The binder, an antibody Fv, covers a mixed surface of loops, strands and a helix on the Pseudomonas virus tail fibre assembly protein (lambda gpK). These are in silico results, with structures and outcomes alike computed rather than measured.

Target: MNVFAEVGGNQQQIGGDCPEGWIVMTDARPDGEDTLDYVARSDGTWVIDSRIIRERSVRVEIDWQAAEMALIADQLIAIEDDDPSALPGTDRQWRDYRTKVRAWKDGAEHYPDSAFRPVQPG

Starting design, numbered sequentially along each chain: VH: QVQLQESGPGLVKPSQTLSLTCTVSAYSLSSGPGWNWIRQHPGKGLEWIGYIVLNGKTFYNPSLKSRVTISRDTSKNQFSLKLSSVTAADTAVYYCARENPLGILDSWGQGTTLTVSS VL: DIQMTQSPSSLSASVGDRVTITCRASQNIDYAVAWYQQKPGKVPKPLIYSASFLQSGVPSRFSGSGSGTDFTLTISSLQPEDVATYFCHQDYDPHQTFGAGTKLELK

Initially the heavy chain surrounds target Asp43, and its third CDR makes a backbone hydrogen bond to target Ile48. The light chain lies along the target helix from Ser50 to Ser57 and reaches Pro112 and Phe116. Heavy-chain Glu99 and light-chain Asp91 both form salt bridges with target Arg41.

## Trial 1: Heavy-chain CDR1

The pair of heavy-chain swaps p.Ser31Arg and p.Pro33Asp is predicted to be strongly deleterious. Neither original residue holds a steady target contact, yet the variant cannot be placed reliably. Adding charges and removing a proline could disturb the loop, but the contacts offer no explanation.

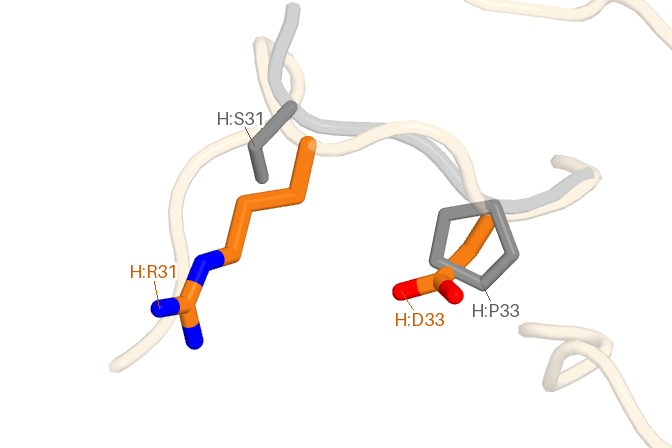
Heavy-chain p.Ser31Arg and p.Pro33Asp overlaid on the parent's pose, with old side chains gray, new ones orange and no target residue (otherwise blue) near enough to draw. Dashes in these pictures mark polar contacts in a single prediction; the text goes by what most predictions agree on, which may be fewer bonds.

## Trial 2: Two light-chain glutamates

Light-chain p.Leu54Glu and p.Pro94Glu are predicted to be neutral. In CDR2, Glu54 retains leucine's contact with target Phe116 and adds a backbone hydrogen bond with target Asp113. Position 94 only grazes the target either way. Elsewhere, heavy-chain Leu102 reaches target Ile53, while light-chain Asp91 loses its salt bridge. Gains and losses may cancel, and the parent stays.

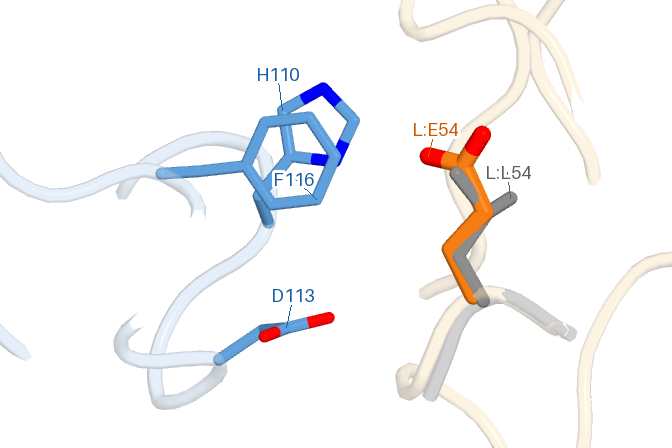
Light-chain p.Leu54Glu with target His110, Asp113 and Phe116.

## Trial 3: Heavy-chain CDR2

With heavy-chain p.Tyr51Phe, p.Asn55Gln and p.Lys57Asn, the modelled interaction gets much weaker, leaving no dependable pose. In the parent, Tyr51 hydrogen-bonds to target Asp43, Asn55 rests on target Thr26, and Lys57 skims the Asp43 loop. Phenylalanine lacks the hydroxyl for that bond, a plausible cost, though the three swaps cannot be separated.

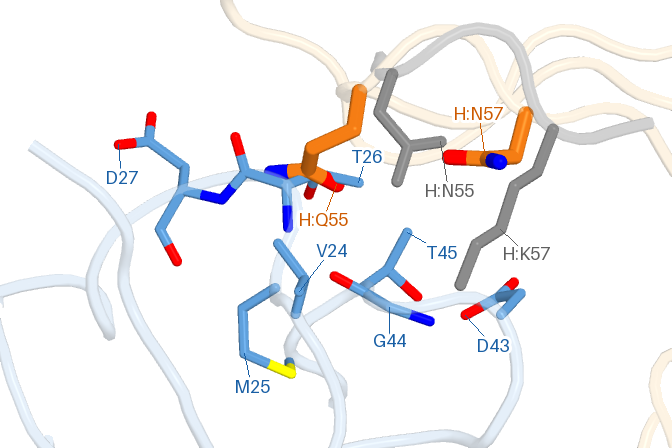
Heavy-chain p.Asn55Gln and p.Lys57Asn overlaid on the parent's pose, near target Val24 to Asp27 and Asp43 to Thr45.

## Trial 4: Small side chains

A variant carrying heavy-chain p.Gly34Ala and p.Leu54Gly with light-chain p.Ala32Ser outperforms the parent in silico. Light-chain Ser32 turns a glancing contact with target Ser50 into a hydrogen bond, a natural use for a small hydroxyl. Heavy-chain Ala34 now brushes target Arg41, and Gly54 gives up a leucine that made little contact. The new bond may contribute, but it is not tested alone. All three swaps carry forward.

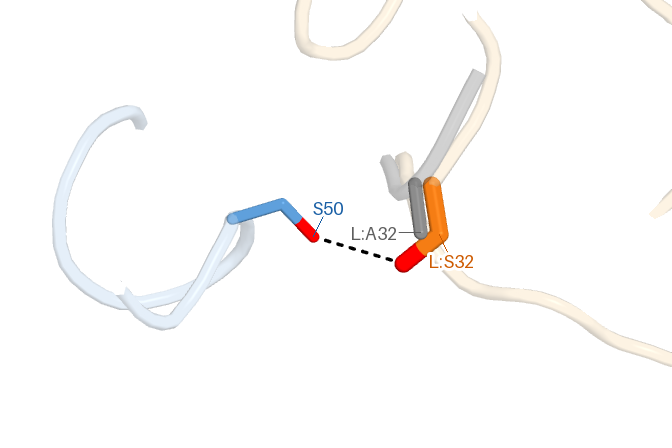
Light-chain p.Ala32Ser beside target Ser50.

## Trial 5: Heavy-chain positions 31 and 53

Heavy-chain p.Ser31Arg and p.Val53Thr underperform badly in silico, and the pose becomes uncertain. In the parent, Val53 sits against target Thr26, Asp43 and Thr45; threonine is similar in shape but more polar. Ser31 has no stable contact. Arg31 has now appeared in two steep declines, making it a suspect.

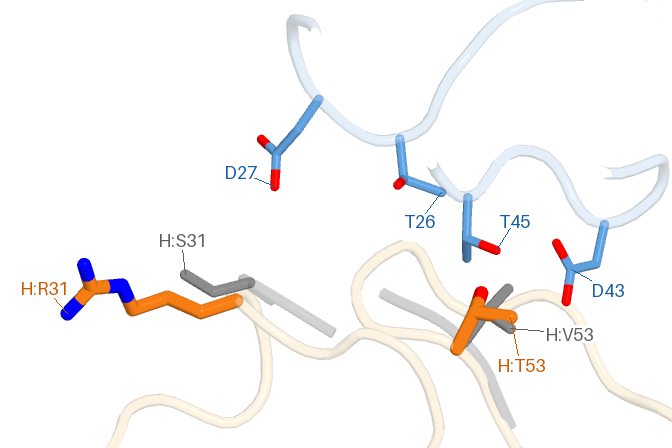
Heavy-chain p.Val53Thr and p.Ser31Arg overlaid on the parent's pose, near target Thr26, Asp27, Asp43 and Thr45.

## Trial 6: Larger side chains on both chains

Combining heavy-chain p.Pro33Tyr with light-chain p.Asp30Arg and p.Ser52Arg is predicted to be highly deleterious. The model finds no convincing placement. In the parent, light-chain Asp30 forms a salt bridge with target Arg51, and light-chain Ser52 hydrogen-bonds to target Arg54. Arginines here would face like charges, so repulsion is a reasonable inference. Heavy-chain Tyr33 also adds bulk where proline lies against target Thr45.

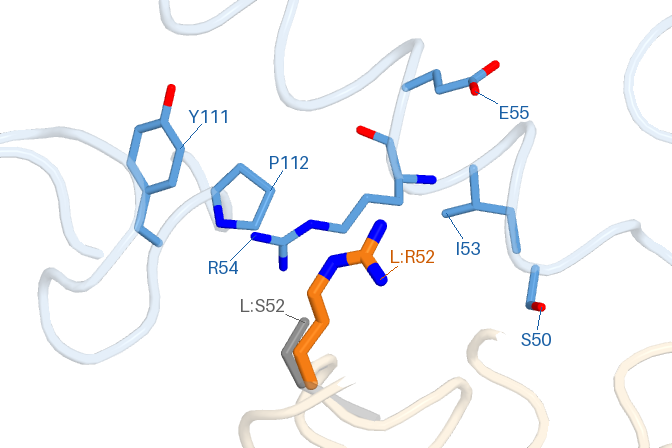
Light-chain p.Ser52Arg overlaid on the parent's pose, near target Ser50, Ile53, Arg54, Glu55, Tyr111 and Pro112.

## Trial 7: Heavy-chain CDR2 and CDR3

The modelled interaction weakens sharply with heavy-chain p.Tyr51Asn, p.Gly54Leu and p.Leu102Lys. No trustworthy pose emerges. Asparagine is probably too short to reproduce Tyr51's hold on target Asp43. Leu54 restores the starting residue near target Thr26, and Lys102 puts a charge where leucine meets target Ile48. Tyr51 is the position shared with trial 3.

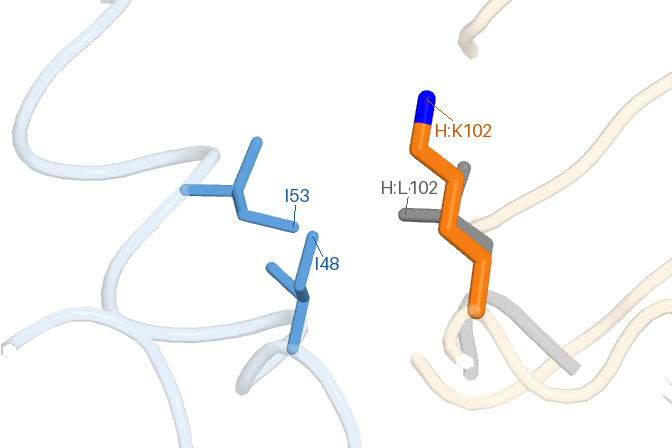
Heavy-chain p.Leu102Lys with target Ile48 and Ile53.

## Trial 8: Four swaps across both chains

Heavy-chain p.Val53Thr and p.Glu99Arg, together with light-chain p.Gln55Leu and p.Gln96Ile, are predicted to be beneficial. Heavy-chain position 99 trades its salt bridge to target Arg41 for one to target Asp43 and a hydrogen bond to target Thr45. Arg99 lies near the like charge of Arg41, but light-chain Asp91 still pairs with that target residue and adds a backbone hydrogen bond, perhaps offsetting the repulsion.

Heavy-chain Thr53 keeps only the Thr45 contact, and neither light-chain swap engages the target steadily. All four are retained. Thr53 is evidently acceptable here, which adds to the suspicion of Arg31 in trial 5.

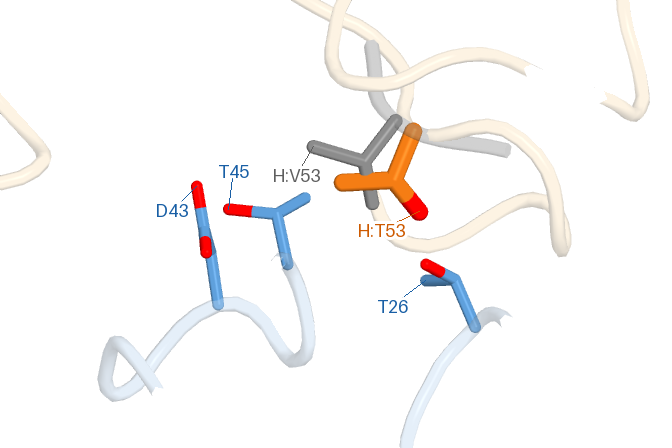
Heavy-chain p.Val53Thr with target Thr26, Asp43 and Thr45.

## Trial 9: A phenylalanine and two glutamines

With heavy-chain p.Lys57Phe and light-chain p.Tyr31Gln and p.Asp91Gln, the design falls far below the parent in silico. Its placement is unresolved. Heavy-chain Lys57 had hydrogen-bonded to the backbone of target Val24, light-chain Tyr31 covered target Ser50, Arg51 and Arg54, and light-chain Asp91 held target Arg41. Losing the donor, the ring or the acid could each matter; the acid may be especially useful with heavy-chain Arg99 also near Arg41.

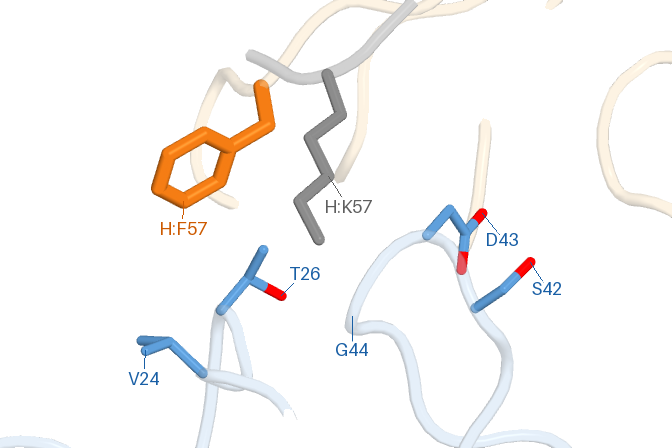
Heavy-chain p.Lys57Phe with target Val24, Thr26 and Ser42 to Gly44.

## Trial 10: Reshaping nonpolar residues

The modelled interaction gets weaker with heavy-chain p.Phe59Leu and p.Pro101Ala plus light-chain p.Tyr49Trp. Heavy-chain Leu59 loses the contact with target Asp43. Ala101 keeps the backbone bond to target Ile48 but no longer reaches target Tyr38. In the light-chain framework, Trp49 gains target Ile48, Ser50 and Ile53, while light-chain Tyr31 and Ser32 lose their contacts with target Ser50. The added packing apparently does not repay the losses.

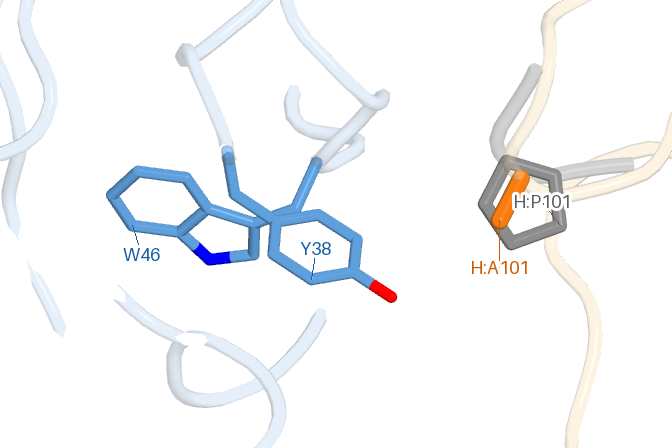
Heavy-chain p.Pro101Ala with target Tyr38 and Trp46.

## Trial 11: Heavy-chain positions 29 and 33

Heavy-chain p.Leu29Ile and p.Pro33Asp outperform the parent in silico. Position 29 has no persistent target contact before or after, and Asp33 touches target Thr45 less than proline did, so the contacts do not account for the gain. Both swaps enter the parent. Asp33 also featured in trial 1, pointing again to Arg31 there, although the background has since changed.

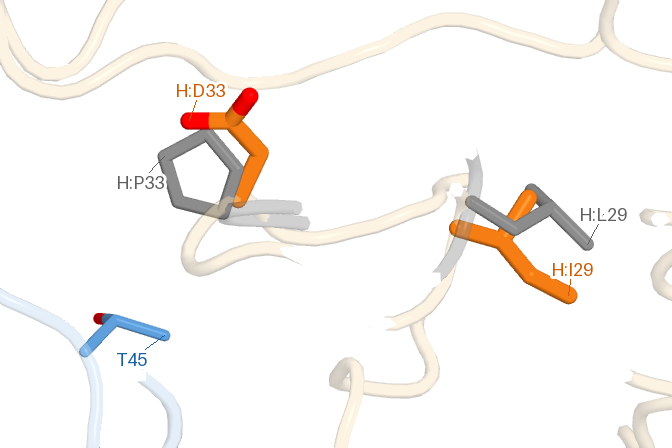
Heavy-chain p.Pro33Asp and p.Leu29Ile with target Thr45.

## Trial 12: Heavy-chain CDR2 and two light-chain serines

Heavy-chain p.Gly54Leu and p.Phe59Tyr with light-chain p.Ser32Asn and p.Ser52Ile are predicted to be deleterious. Heavy-chain Leu54 settles against target Thr26, and Tyr59 adds a hydrogen bond to target Ser42. Light-chain Asn32 preserves the bond to target Ser50. However, light-chain Ile52 exchanges a hydrogen bond to target Arg54 for packing against target Pro112, and light-chain Tyr31 loses a backbone bond to target Ser50. Those polar contacts may be worth more than the new ones.

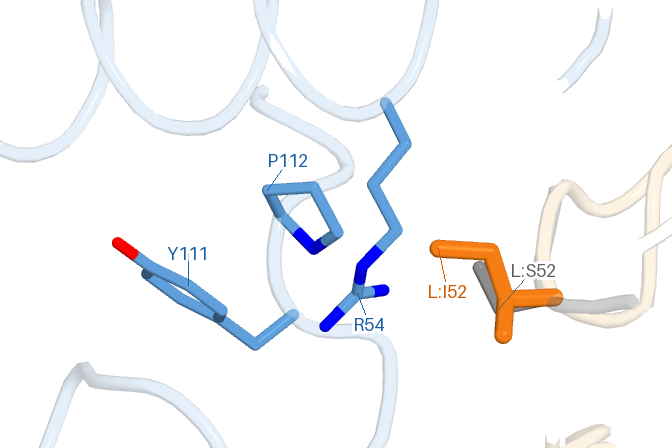
Light-chain p.Ser52Ile with target Arg54, Tyr111 and Pro112.

## Trial 13: Two lysines and a threonine

With heavy-chain p.Pro101Lys and p.Leu102Lys and light-chain p.Ser32Thr, the modelled interaction gets stronger. Heavy-chain Lys101 preserves proline's contacts with target Pro30 and Tyr38 and the backbone bond to target Ile48, while adding a salt bridge to target Asp27. Lysine suits this site because its hydrocarbon stem can pack while its tip reaches the acid. Lys102, like the leucine before it, is peripheral.

Light-chain Thr32 loses the hydrogen bond to target Ser50, but light-chain Ser50 supplies one and also meets target Ile53. The salt bridge is a plausible source of the gain, though all three swaps arrive, and are kept, together.

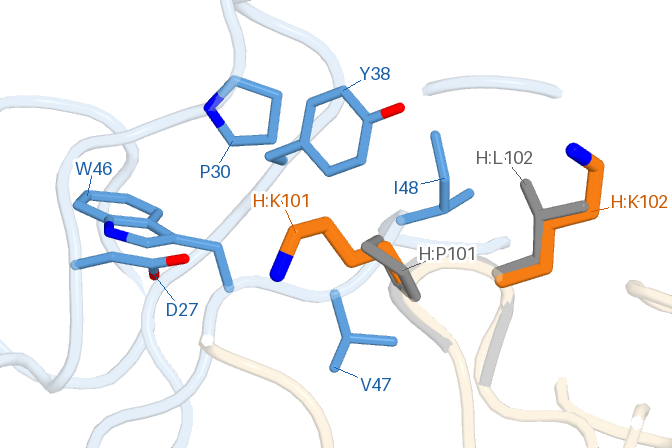
Heavy-chain p.Pro101Lys and p.Leu102Lys with target Asp27, Pro30, Tyr38 and Trp46 to Ile48.

## Trial 14: Two tyrosines and heavy-chain CDR3

A large predicted loss follows heavy-chain p.Tyr51Lys, p.Lys101Leu and p.Gly103Leu with light-chain p.Tyr31Thr. Heavy-chain Lys51 forms a salt bridge with target Asp43 but brings another positive charge near target Arg41. Leu101 gives up target Asp27 and Pro30, while Leu103 gains target Arg41 and Val47. Light-chain Thr31 hydrogen-bonds to target Ser50 but loses the ring's packing along the helix. Neighbouring heavy-chain contacts disappear too, suggesting that the new interactions come at the expense of overall fit.

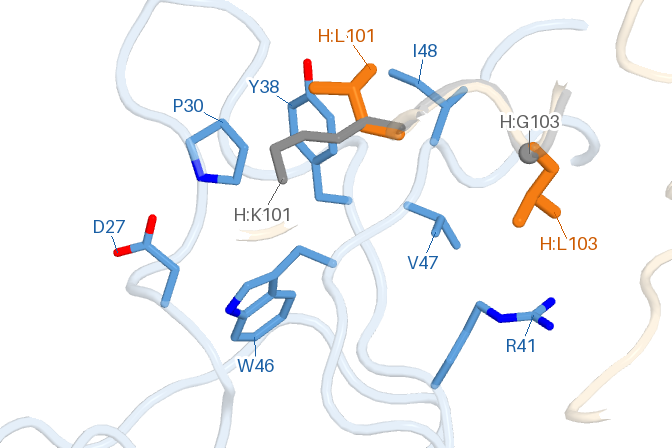
Heavy-chain p.Lys101Leu and p.Gly103Leu with target Asp27, Pro30, Tyr38, Arg41 and Trp46 to Ile48.

## Trial 15: Light-chain CDR2

Light-chain p.Ser50Glu, p.Phe53Tyr and p.Leu54Phe underperform by a wide margin in silico. Glu50 still hydrogen-bonds to target Ser50 but approaches the like charge of target Asp49. Phe53 had nestled among target Ile53, Ser57, Pro112 and Asp113, whereas Tyr53 only skims the helix. Both position 54 and light-chain framework Ser60 lose target Phe116, and Ser60 also releases target His110. This edge of the interface appears to lift away, perhaps through repulsion or added bulk.

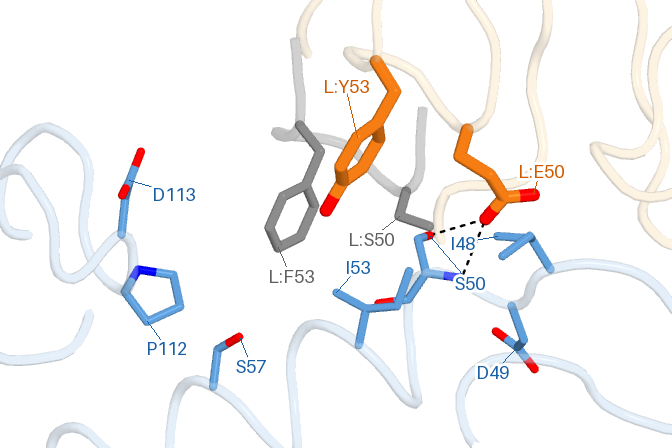
Light-chain p.Ser50Glu and p.Phe53Tyr with target Ile48 to Ser50, Ile53, Ser57, Pro112 and Asp113.

## Trial 16: An asparagine and an arginine

Heavy-chain p.Gly103Asn with light-chain p.Ser52Arg makes the modelled interaction weaker. Asn103 adds a hydrogen bond to target Arg41, where glycine only brushed target Val47. Light-chain Arg52 reaches target Asp106 for a salt bridge but replaces the hydrogen bond to target Arg54 with a like-charge approach. Heavy-chain Lys101 also loses target Asp27. The new bonds seem to cost more useful ones, and the parent stands.

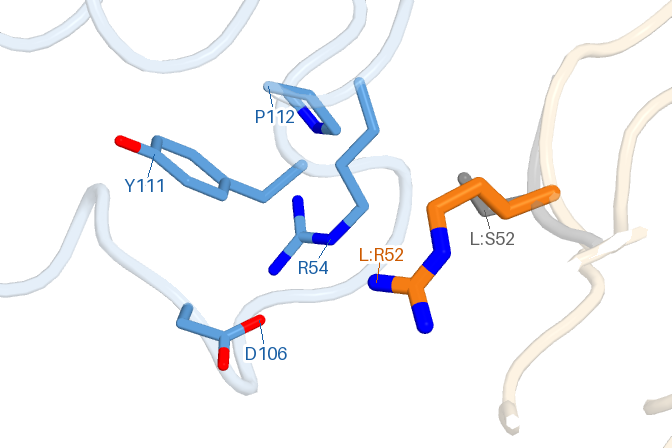
Light-chain p.Ser52Arg with target Arg54, Asp106, Tyr111 and Pro112.

## The final design

The best design is that of trial 13, which builds on trials 4, 8 and 11. It far outperforms the starting design in silico, with a confidently modelled interface.

Final sequence: VH: QVQLQESGPGLVKPSQTLSLTCTVSAYSISSGDAWNWIRQHPGKGLEWIGYITGNGKTFYNPSLKSRVTISRDTSKNQFSLKLSSVTAADTAVYYCARRNKKGILDSWGQGTTLTVSS VL: DIQMTQSPSSLSASVGDRVTITCRASQNIDYTVAWYQQKPGKVPKPLIYSASFLLSGVPSRFSGSGSGTDFTLTISSLQPEDVATYFCHQDYDPHITFGAGTKLELK

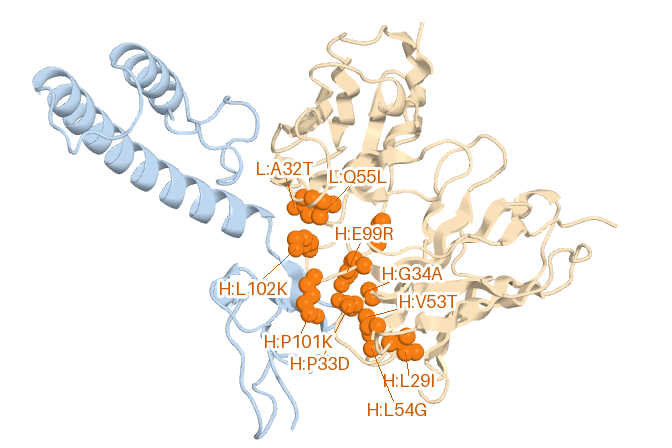
The final complex, with the target pale blue, the binder pale orange and side chains that differ from the start as orange spheres.

## What the target wants

Since every trial combines swaps, individual preferences remain inferences. On the heavy chain, the predictions favor surrounding target Asp43 with Tyr51, Thr53, Lys57, Phe59 and Arg99, a mix of hydrogen-bond donors, rings and positive charge. Position 101 is best served by a long basic side chain that lies across target Pro30 and Tyr38 and reaches Asp27, with the backbone bond to Ile48 intact.

On the light chain, they favor acids at 30 and 91 facing target Arg51 and Arg41, and small hydroxyls at 50 and 52 facing target Ser50 and Arg54. Light-chain Tyr31 and Phe53 provide aromatic packing along the helix, while Leu54 and framework Ser60 hold the edge at target Phe116.

The predictions argue against replacing heavy-chain Tyr51 or light-chain Tyr31, introducing arginine at heavy-chain 31, or enlarging heavy-chain Gly54 or Gly103. They also disfavor positive charges facing target Arg51 and Arg54, and an acid beside target Asp49. Above all, they favor new contacts that leave the existing network in place.